Designing an antibody against a Nonomuraea acyl carrier protein

The target is an acyl carrier protein from Nonomuraea, possibly a single domain of a larger chain. The site is a mostly helical surface with adjoining loops, where hydrophobic side chains sit among polar and charged ones.

Target sequence: MKSEWERSLSRIWAEELGLNAADPHSDFFAAGGTSLQAVRLAGRVRRELRRDMEIDTLVEHPTLGALTAFLARGDSGPATPSRPA

The binder is an antibody Fv, made of heavy chain (HC) and light chain (LC) variable domains.

Starting sequences: VH: QVQLQESGPGLVKPSETLSLTCTVSGYSISSGSNLGWIRQPPGKGLEWIGSIDHKGKKSYNPSLKTRVTISVDTSKNQFSLKLSSVTAADTAVYYCARNDHDLDEPLLPLLWSFGIWGQGTMVTVSS VL: QSALTQPPSASGSPGQSVTISCTGTSSDGGLLIFVSWYQQHPGKAPKLMIYETSMRPSGVPDRFSGSKSGNTASLTVSGLQAEDEADYYCSSIGRKRRLVFGGGTKLTVL

The predicted pose of the binder on its target:
């Protein structure tokens, strides 16, 4: 069973890509995601899910499944800058 | 109005350190753009050397990483490159570039493209 | 050497369209992310023509267009003009912010 934040992440992902449903194995950028959509996704994850995320996180973990697994391990991972501009 | 100008010695001896400075005008380096060094050997293609992003995070070409140091001096608005232990293979035109767009672009300071370039400086490694 | 492969040359006559390909390998897992295209005339610095696969910076004519399908990005130059004769490089970013350029394509206007 997926947690509430995992369901919300899937919804945010699908909405930013203009999809009806998220495919957890699909690469965000291969699915046509732009850097603007990636910045909006990261911002929504920070605001709505209260989890640290930057666009670099998505580049390193570009599928919904990989991103979900990364975010589930903790708030951010190694020490990172606290805020993008 | 934003301008980049490379400067440094045009001739470097083998085994020594190549040292270049990029002077930025019309824009403060601390204001959040990405800066990179790119080189081009005569008659060959472009090769990325390394970059500093708007948060100060450095990234280097893996093939050069052990020899490359890049740095920023915000008080002088300068971006610098040092490449140690040079050989003839390091002979190239060296460019500094900013991976941001002019002010009227939609504005993702995280874009990985270089919209503003210096004119380039030729560095020859010769004994 | 380059993880991005371009044809070494391309050509067309004035008024025609030419497409230059840029094919990535899947080894980096991040190739063809934020694809850009640069034009370089002899003795000059490169000029950014396309960023983010298909976006044109201000001042670049709309006859330059970019696209991507699978692991191949394409630059199309329509309405070919003599001034379009130049070298063209694609670029992409990989993991850990590594930037890669293709080997370049010399475009000749016949």
């Amino acid at each position: 069973m997926k947690s509430e934040w995992e369901r919300s992440l899937s919804r945010i992902w699908a909405e930013e890509l203009g999809l009806n449903a998220a495919d957890p194995h699909s690469d965000f950028f291969a699915a046509g995601g732009t850097s603007l959509q990636a910045v909006r996704l990261a911002g929504r994850v920070r605001r709505e899910l209260r989890r640290d995320m930057e666009i670099d996180t998505l580049v390193e973990h570009p599928t919904l499944g990989a991103l979900t697994a990364f975010l589930a391990r903790g708030d951010s991972g190694p020490a990172t800058p606290s805020r993008p501009a | 109005q934003v301008q980049l100008q490379e400067s440094g010695p045009g001739l470097v001896k083998p085994s020594e350190t190549l040292s270049l400075t990029c002077t930025v005008s019309g824009y403060s380096i601390s204001s959040g753009s990405n800066l990179g060094w790119i080189r081009q050997p005569p008659g060959k293609g472009l090769e990325w050397i390394g970059s500093i992003d708007h948060k100060g995070k450095k990234s280097y070409n893996p093939s050069l990483k052990t020899r490359v140091t890049i740095s920023v001096d915000t008080s002088k608005n300068q971006f610098s490159l040092k490449l140690s232990s040079v050989t003839a293979a390091d002979t190239a035109v060296y460019y500094c570039a900013r991976n941001d767009h002019d002010l009227d672009e939609p504005l993702l300071p995280l874009l990985w493209s270089f919209g503003i370039w210096g004119q380039g400086t030729m560095v020859t490694v010769s004994s | 050497q380059s993880a991005l492969t371009q044809p070494p040359s391309a050509s067309g006559s004035p008024g025609q369209s030419v497409t230059i390909s840029c094919t990535g390998t899947s080894s980096d897992g991040g190739l063809l992310i934020f694809v850009s295209w640069y034009q370089q005339h002899p003795g000059k610095a490169p000029k950014l023509m396309i960023y983010e696969t298909s976006m044109r910076p201000s001042g670049v004519p709309d006859r330059f267009s970019g696209s991507k399908s699978g692991n191949t990005a394409s630059l199309t130059v329509s309405g070919l003009q003599a001034e379009d004769e130049a070298d063209y490089y694609c670029s992409s970013i990989g993991r850990k912010r590594r930037l890669v350029f293709g080997g370049g394509t010399k475009l000749t206007v016949l």

Binder residues always carry HC or LC, and residues without either belong to the target. Numbering runs sequentially along each chain, not by an antibody scheme. Every structure and outcome here is a computer prediction, and none has been tested at the bench.

At the start, LC Ile33 and LC Phe34 rest against Phe29, and LC Glu52 hydrogen bonds to Ser35. The third light chain binding loop, CDR-L3, meets the acidic Asp56 and Glu60. Each round makes one or more swaps in the working design, meaning the best one so far, and is judged against it.

1. What happens with HC L110F and LC F34W together? The pair is predicted to boost binding and enters the working design. In CDR-H3, HC Leu110 only grazes Ile55, whereas the phenylalanine lies against Ser35 and Val39. In CDR-L1, LC Trp34 keeps the old ring's contacts with Phe29, Ser35 and Ile55, adds Thr34 and Ala38, and hydrogen bonds to the backbone of Gly33. Tryptophan's broader ring and NH donor plausibly suit this partly polar patch. The pose also shifts, however, and neither swap can claim the gain alone.

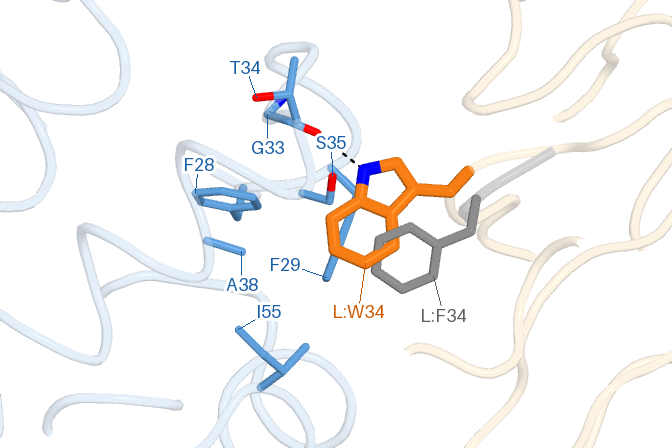
LC F34W is shown among target residues including Phe29, Gly33, Ser35 and Ile55, with the old side chain gray, the new one orange and the target's residues blue. Throughout, dashed lines are the polar contacts of just the one model drawn; some don't hold up in repeat predictions, and the text doesn't count them.

2. How do two aspartates in CDR-L3, LC G94D and LC R95D, fare? This variant is expected to be a much weaker binder and is dropped. Beforehand, LC Gly94 brushes Val59, and LC Arg95 leans on Glu60 and forms a salt bridge with it. Afterwards, the antibody cannot be placed reliably, so there are no new contacts to read. A likely cause is repulsion, since the swaps remove a positive charge and put two negative ones near acidic target residues.

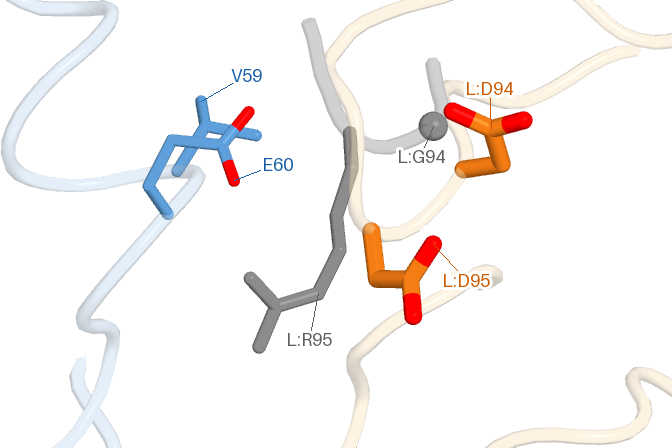
LC G94D and LC R95D are overlaid on the earlier design's pose beside Val59 and Glu60.

3. What does LC E52N do in CDR-L2? It is predicted to diminish binding sharply, so the glutamate stays. LC Glu52 hydrogen bonds to both the backbone and the side chain of Ser35, while the asparagine variant has no trustworthy pose. Asparagine is shorter and uncharged, and probably cannot reproduce those bonds.

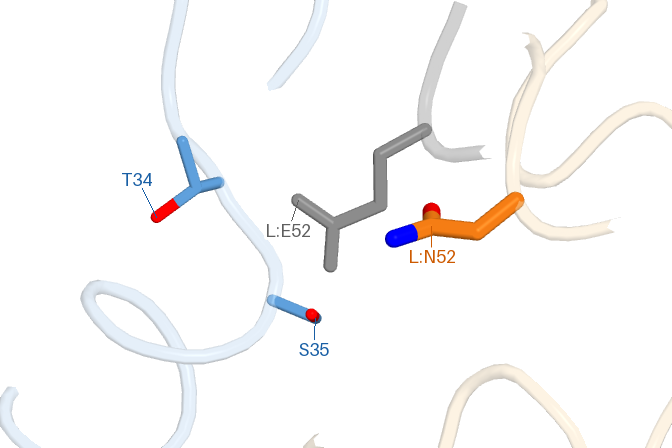
LC E52N is shown with Thr34 and Ser35.

4. Where do HC F110I and LC L32S lead? Predicted binding is about the same, and the working design stands. HC Ile110 gives up the phenylalanine's contacts with Ser35 and Val39, while LC Ser32 lightly touches Asp27 and Phe29, where the leucine had no lasting contact. The pose shifts: HC Leu108 settles on Ser35 and Leu36, and HC Leu111 on Ile55. Meanwhile, LC Trp34 lets go of Ala38 and Ile55, and HC Lys57 loses its salt bridge to Asp56. The gains and losses may roughly cancel.

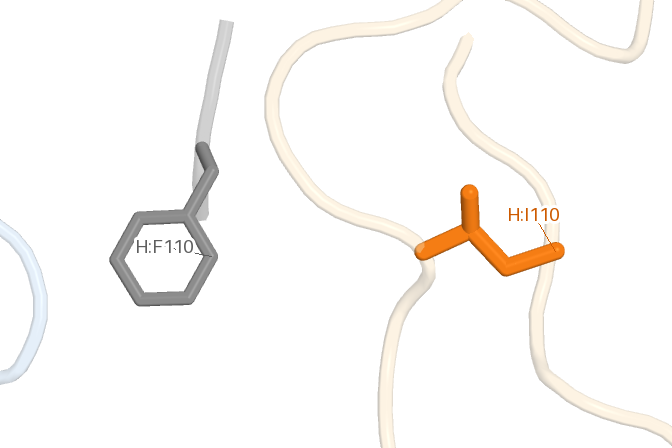
HC F110I is shown with the old binder overlaid on the new pose and no target residue near enough to draw.

5. What comes of combining HC L111P with LC I93L? The result is expected to be a stronger binder, and both swaps are kept. HC position 111, in CDR-H3, makes no consistent target contact before or after, and LC Leu93, in CDR-L3, gains just a faint one with Val59. Elsewhere, HC Pro109 comes to rest on Ile55 and LC Arg97 forms a salt bridge with Glu54, while the bridge from HC Lys57 to Asp56 goes. Proline restricts the backbone and might settle the loop in a useful shape, but its effect is not separated from the leucine's.

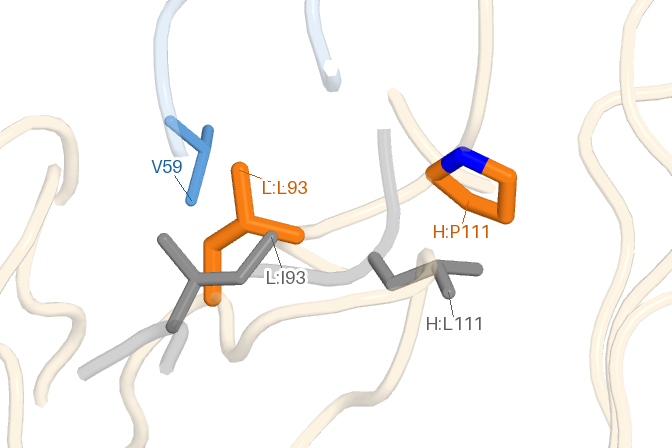
LC I93L and HC L111P are shown with Val59.

6. How does CDR-H3 take HC L108K? The swap is predicted to diminish binding and is set aside. The leucine skims Ser35 and Val39, whereas the lysine holds no stable contact. HC Leu107 gains Val39, but HC Pro106 loses Leu36, HC Pro109 loses Ile55 and HC Trp112 loses Ser35. A charge beside this largely hydrophobic surface seems to disturb how the whole loop sits.

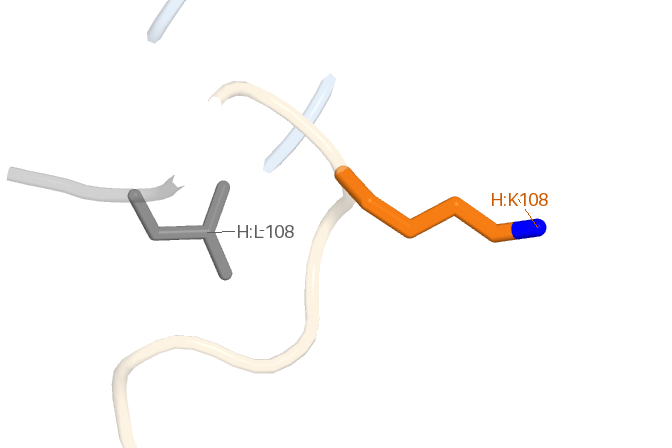
HC L108K is shown with the old binder superposed on the new pose and no target residue in drawing range.

7. What about LC L31R in CDR-L1? This change is predicted to boost binding, and it joins the working design. The leucine barely reaches Val59. The arginine hydrogen bonds to the Val59 backbone and lies against Pro62, and LC Leu93 now sits more fully on Val59. Arginine probably fits because its long stem can pack while its tip donates a hydrogen bond.

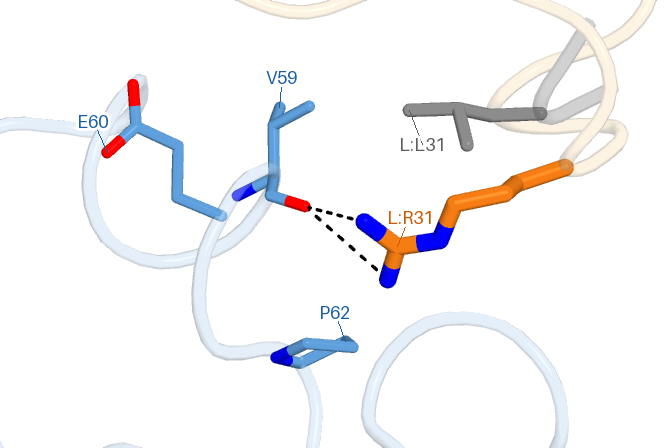
LC L31R is shown beside Val59, Glu60 and Pro62.

8. What follows from HC P106E, HC F114L and LC T53D? Together they give what is expected to be a stronger binder, and all three carry forward. In CDR-H3, HC Pro106 only brushes Leu36, but the glutamate rests on Val39 and forms a salt bridge with Arg46. HC Leu107 also gains Val39, while LC Leu93 loses Val59. HC position 114 in CDR-H3 and LC position 53 in CDR-L2 have no steady contact in either form. The new charge pair is the most visible explanation, though it is not tested alone.

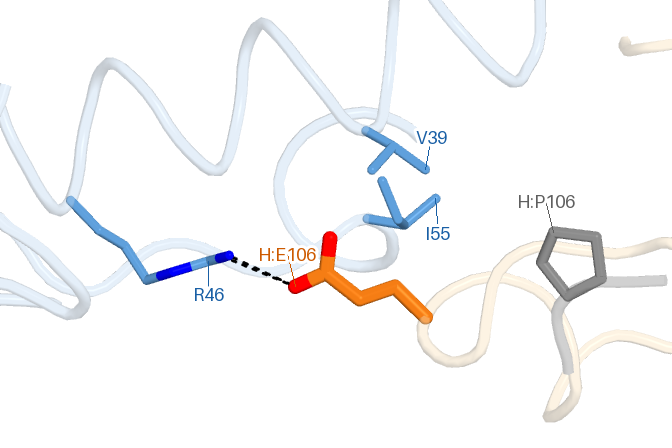
HC P106E is shown with Val39, Arg46 and Ile55, with the old binder overlaid on the new pose.

9. How do HC N99D and HC F110T, both in CDR-H3, play out? They are predicted to diminish binding, and neither is kept. By now HC Phe110 lies against Ile55 and Asp56, and the threonine holds on to neither. HC Leu107 also loses Val39, and HC Trp112 loses Ser35. HC position 99 has no regular target contact either way, which points suspicion at the threonine without proving it.

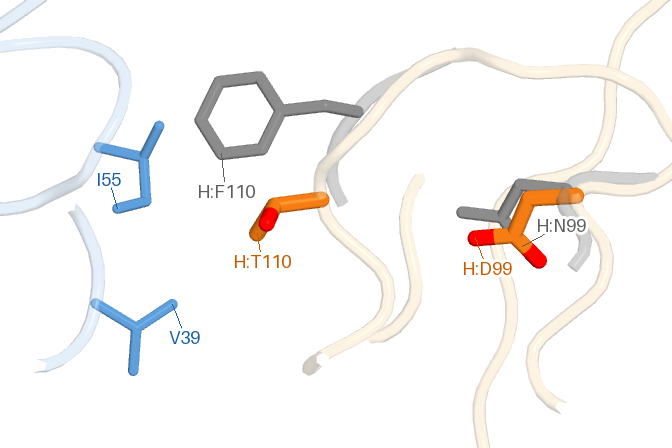
HC F110T and HC N99D are shown with Val39 and Ile55, with the old binder placed on the new pose.

10. And if HC F110T comes with HC G56R? This variant is also expected to be a weaker binder and is discarded. In CDR-H2, neither the glycine nor the arginine engages the target. HC Thr110 again lacks the contacts with Ile55 and Asp56, and HC Trp112 again parts from Ser35. The threonine is the common thread between these two rounds.

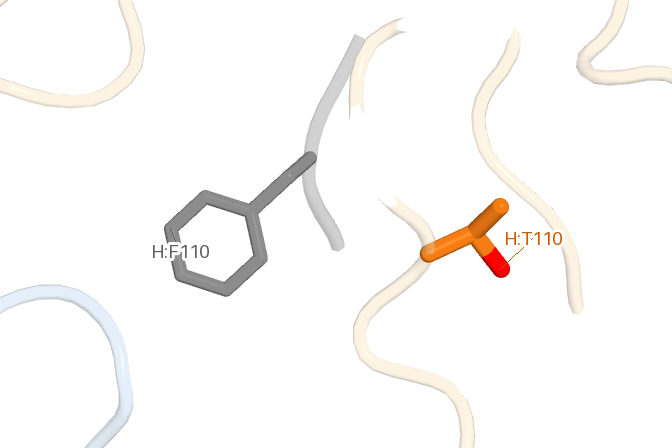
HC F110T is shown with the old binder set onto the new pose and no target residue close enough to appear.

11. What is the effect of LC E52L? It is predicted to diminish binding, so the working design keeps its glutamate. The leucine touches Ser35 and Leu36, but loses the packing on Thr34 and the hydrogen bonds to Ser35. In the shifted pose, HC Lys55 pairs with Glu54, LC Ile33 meets Val59 and the LC Trp34 backbone bonds to Ser35. Against that, HC Trp112 loses Ser35, LC Arg31 loses Pro62 and LC Trp34 loses Phe29. Taken with the asparagine result, this suggests that the position needs both glutamate's reach and its ability to accept hydrogen bonds.

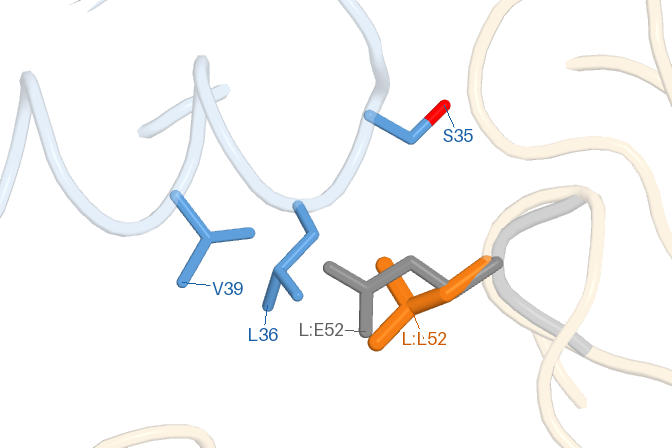
LC E52L is shown with Ser35, Leu36 and Val39, with the old binder overlaid on the new pose.

12. What do HC H101G, HC L103D and LC M55E do together? The trio is expected to make a weaker binder and is left behind. None of these positions, the first two in CDR-H3 and the third in CDR-L2, contacts the target consistently before or after. HC Lys57 even regains its salt bridge with Asp56, so the contacts do not explain the decline.

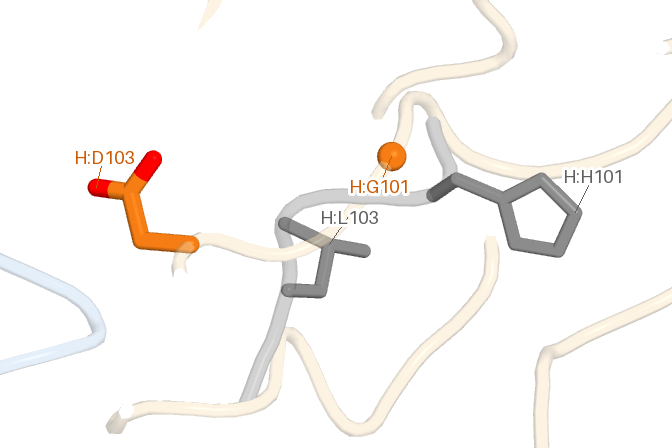
HC H101G and HC L103D are shown with no target residue near enough to draw.

13. What does HC F110T do by itself? Alone, it is predicted to diminish binding, and the phenylalanine stays. Packing on Ile55 and Asp56 gives way to a glancing touch on Ser35, while HC Leu107 loses Val39 and HC Trp112 loses Ser35. This swap could therefore account for rounds 9 and 10. Threonine is probably too small and polar for the spot.

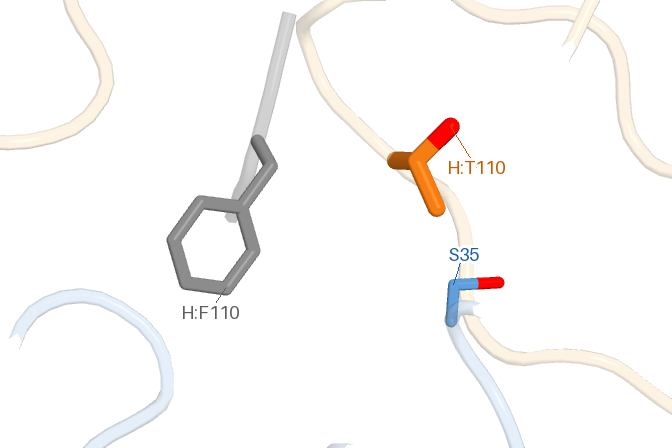
HC F110T is shown near Ser35, with the old binder superposed on the new pose.

14. How does the design respond to HC P109G and LC S54N? Binding is predicted to be essentially unchanged, and the swaps are not adopted. At this stage, neither the CDR-H3 position nor the CDR-L2 position has a persistent target contact, with the old residue or the new, which fits a neutral result.

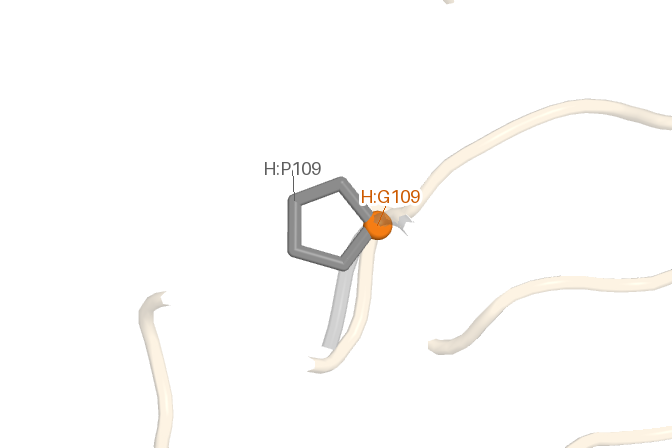
HC P109G is shown with no target residue in drawing range.

15. What happens with two leucines in CDR-H3, HC F110L and HC W112L? The variant is expected to be a comparable binder, so the working design remains. HC Leu110 keeps Ile55 but not Asp56, and HC Leu112 loses the tryptophan's contact with Ser35. HC position 110 thus seems to need hydrophobic bulk more than an aromatic ring. The HC Trp112 contact, lost in several poorer variants, appears dispensable here.

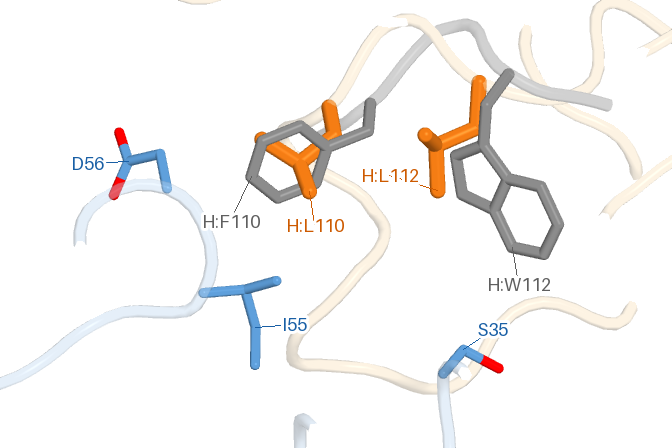
HC F110L and HC W112L are shown with Ser35, Ile55 and Asp56.

The best design overall is the one from round 8. It carries HC P106E, L110F, L111P and F114L, together with LC L31R, F34W, T53D and I93L. It is expected to be a much stronger binder than the starting antibody, and its interface is predicted with confidence.

Final sequences: VH: QVQLQESGPGLVKPSETLSLTCTVSGYSISSGSNLGWIRQPPGKGLEWIGSIDHKGKKSYNPSLKTRVTISVDTSKNQFSLKLSSVTAADTAVYYCARNDHDLDEELLPFPWSLGIWGQGTMVTVSS VL: QSALTQPPSASGSPGQSVTISCTGTSSDGGRLIWVSWYQQHPGKAPKLMIYEDSMRPSGVPDRFSGSKSGNTASLTVSGLQAEDEADYYCSSLGRKRRLVFGGGTKLTVL

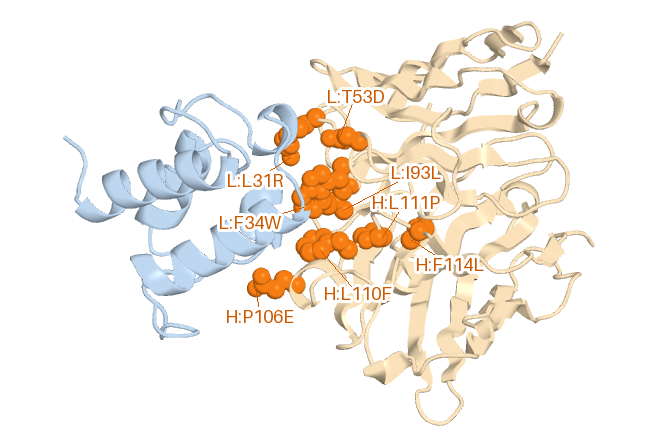
The whole final complex is shown with the target pale blue, the binder pale orange and the side chains that differ from the start as orange spheres.

So what does this target want? Around Phe29 and Ser35, the predictions favor a glutamate at LC 52 to hydrogen bond with the serine. Beside it, the best design has a broad aromatic, LC Trp34, which spans Phe29 to Ile55 and bonds to the Gly33 backbone. LC Ile33 also rests on Phe29, and the framework residue LC Lys68 bonds to that phenylalanine's backbone.

Over Val39 and Ile55, the predictions favor hydrophobic CDR-H3 side chains: leucines at HC 107 and HC 108, and phenylalanine at HC 110, where leucine and isoleucine are each tolerated alongside another swap. They also favor complementary charges, with HC Glu106 facing Arg46, LC Arg97 facing Asp56, and LC Arg95 and LC Lys96 beside Glu60, while a long arginine at LC 31 reaches Pro62. The things to avoid are acidic residues in CDR-L3 near Glu60, lysine at HC 108, threonine at HC 110, and replacements for LC Glu52 that give up its hydrogen bonds.